The starting design is a nanobody modelled against a RelE/ParE family toxin from a type II toxin-antitoxin system of Chloracidobacterium sp.

Target sequence: MKARFHRLERLELKSAVEYYNREEPGLGDIFGRIVREATSELRAEPQRWPVFEGRIRRYFLKKFRYVLLYAESQGSILVVAVMHSSRKPGYWKDRVD

Starting nanobody: QVQLVESGGGLVQAGGSLRLSCAASGRTDEIILMGWFRQAPGKEREFVAAIVLVGDRTYYADSVKGRFTISRDNAKNTVYLQMNSLKPEDTAVYYCAAAEHLGGGLRSASGYNYWGQGTQVTVSS

Predicted starting complex, target first:
Amino acid sequence: MKARFHRLERLELKSAVEYYNREEPGLGDIFGRIVREATSELRAEPQRWPVFEGRIRRYFLKKFRYVLLYAESQGSILVVAVMHSSRKPGYWKDRVD
Amino acid sequence: QVQLVESGGGLVQAGGSLRLSCAASGRTDEIILMGWFRQAPGKEREFVAAIVLVGDRTYYADSVKGRFTISRDNAKNTVYLQMNSLKPEDTAVYYCAAAEHLGGGLRSASGYNYWGQGTQVTVSS
Repeated sequence: MKARFHRLERLELKSAVEYYNREEPGLGDIFGRIVREATSELRAEPQRWPVFEGRIRRYFLKKFRYVLLYAESQGSILVVAVMHSSRKPGYWKDRVD
Repeated sequence: QVQLVESGGGLVQAGGSLRLSCAASGRTDEIILMGWFRQAPGKEREFVAAIVLVGDRTYYADSVKGRFTISRDNAKNTVYLQMNSLKPEDTAVYYCAAAEHLGGGLRSASGYNYWGQGTQVTVSS
């Protein structure tokens, strides 16, 4: 099963990696690795984590205070948000159609 | 629910070495960050070193770079601080700390969830 990121989420992920690398050398690379490991879990067991809203499910990245919001779509995983827990609710809803 | 126990402190002459150990027990499966802080009398607790347990990347305060090395034993949930070329200004209580999160700032005490009781390091001139 393929996993993909919404285009705006790829930019947000890149920005988070760059932010953490500026905070501490190599920390953003660790963040990226943890996100990739999380997406591998989503691909293996797409229905394991709870539905959050509609068809969107929520995976907590406990190690960084981030949340992955994702949906299964057309036999693949679409990650619609990689969201710091302080982000405004609902900004991602335009990405799920 | 995590307990941290430091050991290895003591009295040492300037220029000498000590190795501190921190053993973690309890619910250690979610710990991703371990570090060392120190506090001298009349001063605030300051960052010394940290290790991120994913990839074993290490971080140091500028005052200890090149002299101190943080490391860990993957099998035993134990972190070490090898302290070489010790100076009188390294005299402090050394605290082990651990966190389940990386996003809280690894150089700040507020980024850590669990703390040990401390071990005294005294460096004589």

Residues are numbered sequentially along each chain, with no antibody numbering scheme. Every structure and every change in binding described here comes from computer prediction, and none has been measured.

All three binding loops reach the toxin. In CDR1, Ile32 rests on the target's Lys63. In CDR2, Val52, Val54, Arg57 and Tyr59 lie along the target's surface from Glu24 to Arg33. In CDR3, His101 and Leu102 hydrogen-bond to the backbone of the target's Lys62 and Lys63, while Leu106 and Arg107 meet its Glu24. Each step swaps one nanobody residue in the current lead, the best design so far.

The first step takes tyrosine 59 to asparagine. The tyrosine lies against the target's Glu24 and Pro25 and hydrogen-bonds to the proline's backbone. Predicted affinity falls, and the starting design remains the lead. The variant has no reliable pose, but asparagine is probably too short to replace either the ring's packing or its hydrogen bond.

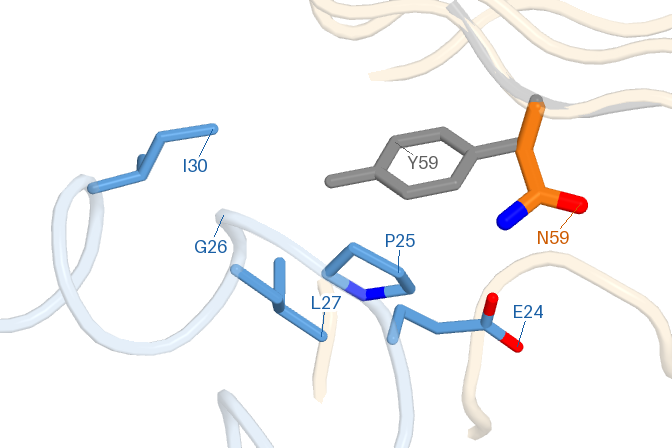
Tyrosine 59 to asparagine, laid onto the earlier pose near target Glu24 and Pro25, with the old side chain gray, the new one orange and target residues blue. These views use one predicted model apiece and draw its polar contacts as dashes; the discussion ignores those that don't recur across predictions.

In CDR1, isoleucine 32 goes to phenylalanine. The isoleucine's only partner is the target's Lys63. This swap is predicted to be helpful and joins the lead. The ring keeps Lys63 and adds the target's Ile30, Ile34 and Phe64, suggesting that it covers a hydrophobic patch the isoleucine cannot reach. The nanobody's His101 and Leu102 also gain packing, on target Lys63 and Tyr20 respectively.

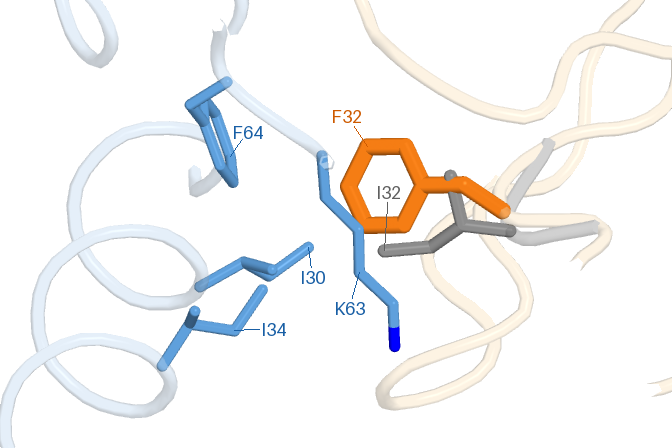
Isoleucine 32 to phenylalanine, with target Ile30, Ile34, Lys63 and Phe64.

Next comes leucine 106 to phenylalanine, at a CDR3 position that leans on the target's Glu24. Predicted affinity drops sharply, so leucine stays. No dependable placement emerges; a rigid ring may be too bulky for this spot.

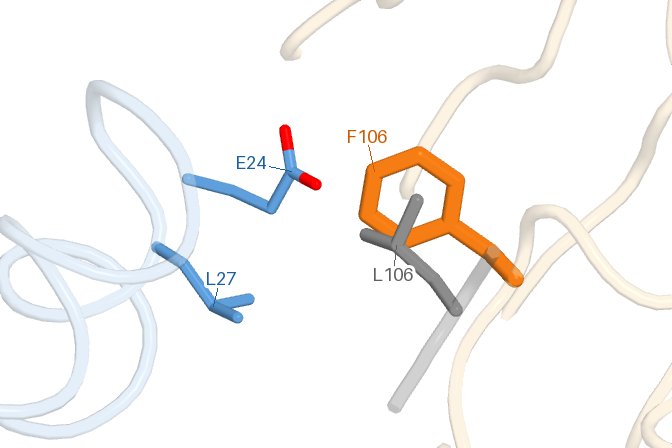
Leucine 106 to phenylalanine, with target Glu24 and Leu27.

Changing phenylalanine 32 to leucine replaces the ring that touches target Ile30, Ile34, Lys63 and Phe64. Predicted affinity is much lower, and phenylalanine is kept. The pose becomes uncertain. Since isoleucine also does less well here, the ring's size or flatness seems to matter beyond simple hydrophobicity.

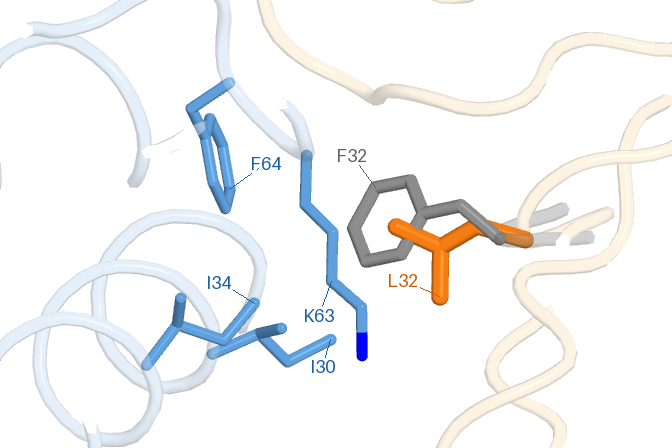
Phenylalanine 32 to leucine, with target Ile30, Ile34, Lys63 and Phe64.

The following step changes leucine 106 to tryptophan, again at the contact with target Glu24. It is predicted to be very harmful and is dropped. The complex cannot be placed with confidence, and the matching result with phenylalanine suggests little room for an aromatic ring.

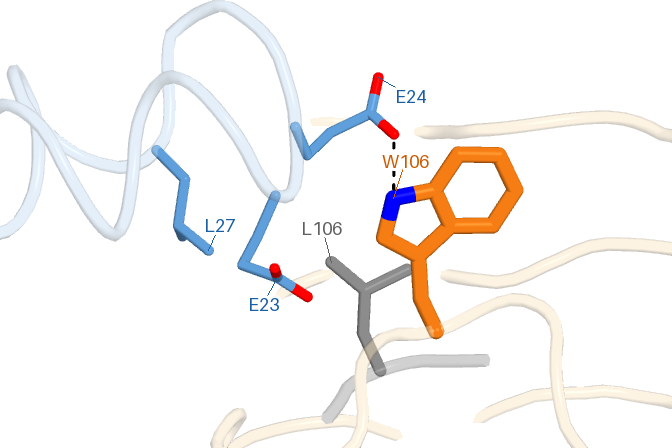
Leucine 106 to tryptophan, with target Glu23, Glu24 and Leu27.

One position along, arginine 107 to tyrosine replaces a side chain that packs against the target's Glu24 and forms a salt bridge with it. Predicted affinity falls steeply, and arginine remains. There is no trustworthy pose, but a neutral tyrosine cannot pair charges with glutamate, which is the likely cost.

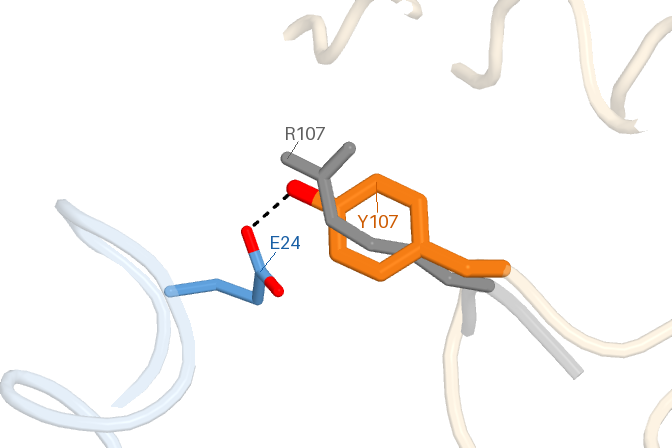
Arginine 107 to tyrosine, with target Glu24.

In CDR2, glycine 55 to serine adds a side chain where the nanobody only grazes the target's Arg33. The swap is predicted to be harmful and is set aside. The binding geometry is unresolved, and so faint a contact explains little. The loop may need a backbone shape that glycine adopts more easily.

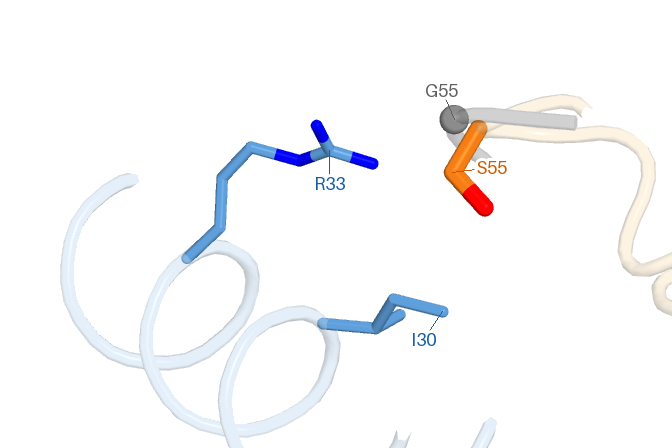
Glycine 55 to serine, with target Ile30 and Arg33.

Glutamate 100 to tryptophan alters a CDR3 residue that just brushes the target's Lys63. Predicted affinity is lower, leaving the lead as it is. With no settled pose to inspect, either the added bulk or the lost negative charge could be responsible.

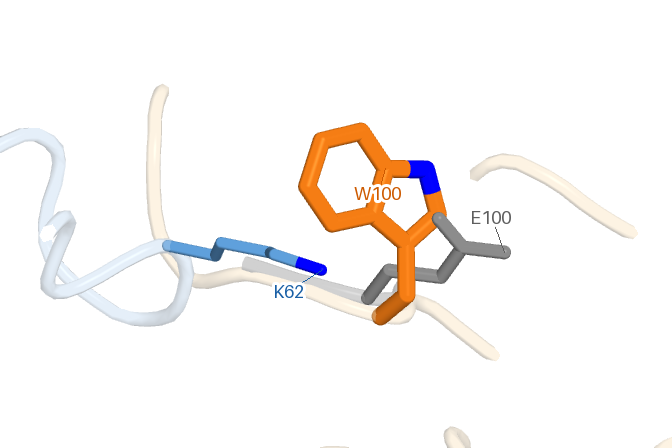
Glutamate 100 to tryptophan, with target Lys62.

The same light contact with target Lys63 is at stake in glutamate 100 to asparagine. This one is predicted to be harmless, though without a gain, so glutamate stays. Asparagine skims the target's Lys62 and Arg65. The nanobody's Val54 and Arg57 gain packing on target Lys63 and Gly26, while its Phe32 leaves the hydrophobic patch. The charge thus looks dispensable, making bulk the likelier problem with tryptophan.

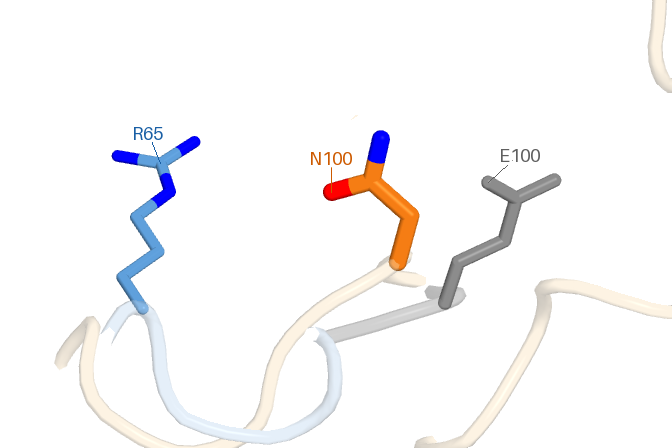
Glutamate 100 to asparagine, with target Arg65.

Back in CDR2, tyrosine 59 to isoleucine puts a branched hydrocarbon in place of the ring that covers target Glu24 and Pro25 and bonds to the backbone. Predicted affinity falls a long way, and tyrosine is retained. No convincing pose results. Isoleucine has neither a flat face nor a hydroxyl, so hydrophobicity alone appears insufficient.

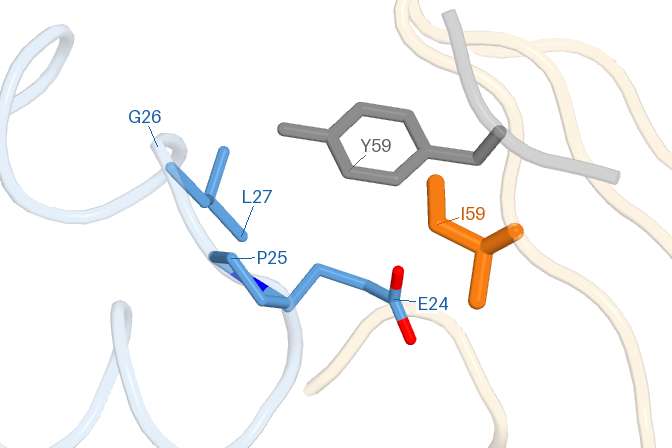
Tyrosine 59 to isoleucine, with target Glu24, Pro25, Gly26 and Leu27.

Tyrosine 59 to lysine offers a positive charge at the same contact with target Glu24 and Pro25. It is predicted to be strongly harmful and is not kept. The placement is again doubtful; any attraction to the glutamate apparently cannot replace the ring and its hydrogen bond.

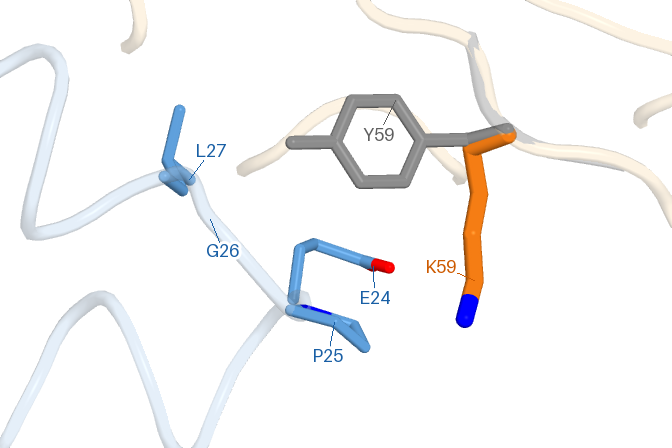
Tyrosine 59 to lysine, laid onto the earlier pose near target Glu24 and Pro25.

Nearby, arginine 57 to methionine replaces a residue that, in the current lead, hydrogen-bonds to the backbone of target Pro25. Predicted affinity is essentially unchanged, and the lead keeps arginine. Methionine packs against the target's Ile30 instead, so a hydrophobic contact may offset the lost polar one.

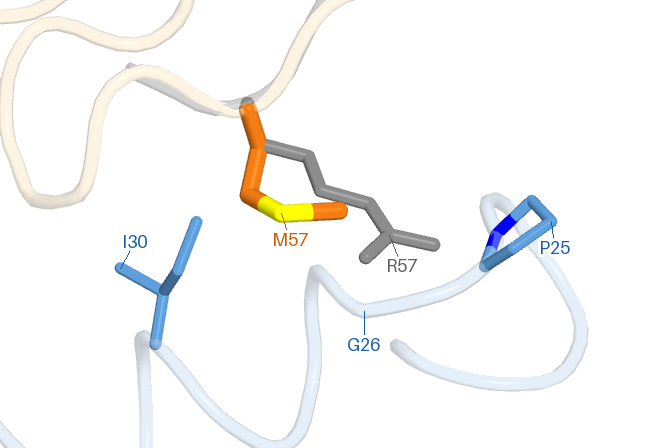
Arginine 57 to methionine, with target Pro25, Gly26 and Ile30.

In CDR3, glycine 103 to aspartate adds an acid where the loop has only a glancing contact with the target's Arg65. Predicted affinity rises, and this variant becomes the current lead. Aspartate packs against Arg65 and forms a salt bridge with it, which probably accounts for the gain. The nanobody's His101 also shifts its packing from target Lys63 to Lys62.

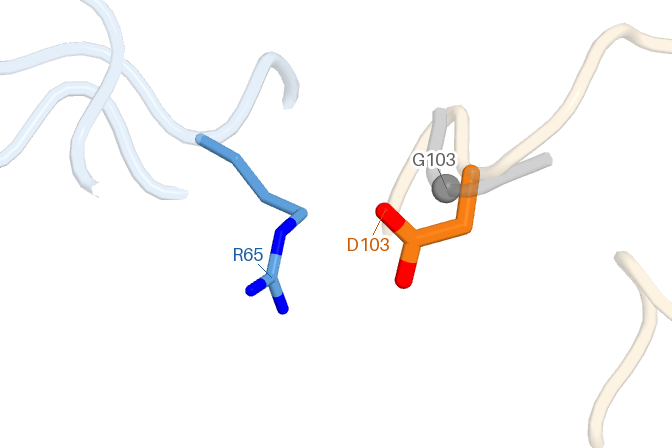
Glycine 103 to aspartate, with target Arg65.

With tyrosine 59 to arginine, a flat, charged group replaces the ring on target Glu24 and Pro25. Predicted affinity is far lower, so tyrosine stays. The model finds no secure pose. Four different replacements now point to the same inference: this site favors tyrosine's combination of ring packing and a well-placed hydroxyl.

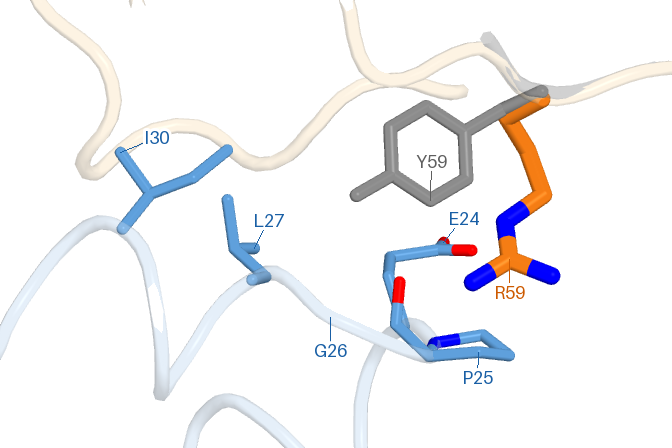
Tyrosine 59 to arginine, laid onto the earlier pose near target Glu24 and Pro25.

Arginine 107 to glycine removes the side chain that forms the salt bridge to target Glu24. The swap is predicted to be severely harmful and is discarded. Its pose is unreliable, but with both a large and a tiny neutral residue faring badly, the lost charge pair is the simplest explanation.

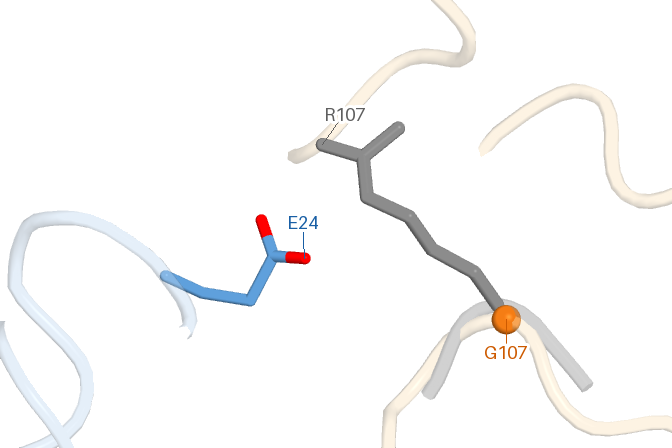
Arginine 107 to glycine, with target Glu24.

Histidine 101 to threonine shortens a residue that rests on the target's Lys62 and hydrogen-bonds to its backbone. Predicted affinity falls, and histidine remains. Threonine only skims target Lys62, Lys63 and Arg65, probably lacking the reach for that bond. The nanobody's Phe32 also leaves the hydrophobic patch, while its Asp103 gains packing on target Tyr20 and Phe64.

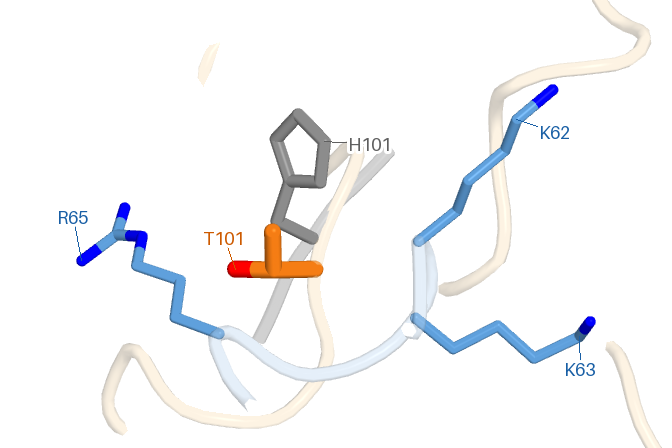
Histidine 101 to threonine, with target Lys62, Lys63 and Arg65.

Further along CDR3, serine 108 to arginine changes a residue with no consistent target contact. Predicted affinity rises substantially, and the swap is carried forward. Arginine itself only grazes the target's Glu23. The nanobody's Asp103 gains packing on target Tyr20 and Phe64 and a hydrogen bond to the Arg65 backbone, while its Phe32 loses target Ile30, Ile34 and Phe64. The threonine variant shows much the same shift, so these contacts do not fully explain the gain. Longer-range attraction to the target's Glu23 and Glu24 may contribute.

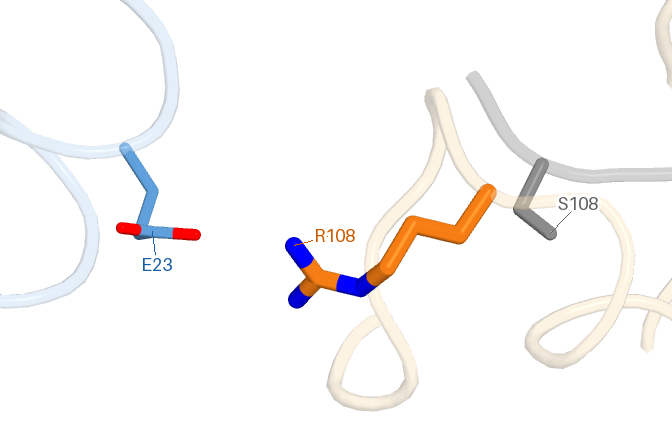
Serine 108 to arginine, with target Glu23.

This variant is the best design overall. It carries isoleucine 32 to phenylalanine, glycine 103 to aspartate and serine 108 to arginine, with a confidently modelled interface and much higher predicted affinity than the start.

Final nanobody: QVQLVESGGGLVQAGGSLRLSCAASGRTDEIFLMGWFRQAPGKEREFVAAIVLVGDRTYYADSVKGRFTISRDNAKNTVYLQMNSLKPEDTAVYYCAAAEHLDGGLRRASGYNYWGQGTQVTVSS

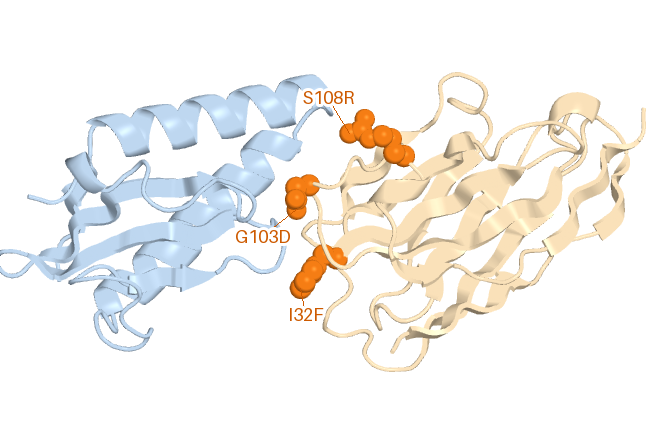
The whole final complex, with the target pale blue, the nanobody pale orange and the side chains that differ from the start as orange spheres.

Against this target, the predictions favor matching charges on either side of the site. The target's Glu24 wants arginine at nanobody position 107, with leucine beside it at 106 and a further arginine at 108, near target Glu23. The target's Arg65 wants aspartate at 103, which in the final model also hydrogen-bonds to target His84.

The predictions also favor Tyr59 over the target's Pro25, and His101 reaching the backbone of target Lys62, alongside Leu102's backbone bond to target Lys63. Phenylalanine is the best residue tried at 32, although it ends up packing only on target Lys63, so the hydrophobic patch is not a constant feature. Position 57 tolerates methionine and position 100 asparagine. The swaps to avoid are aromatic rings at 106, tryptophan at 100, serine at 55, threonine at 101, leucine at 32, and any that give up Tyr59 or the charge of Arg107.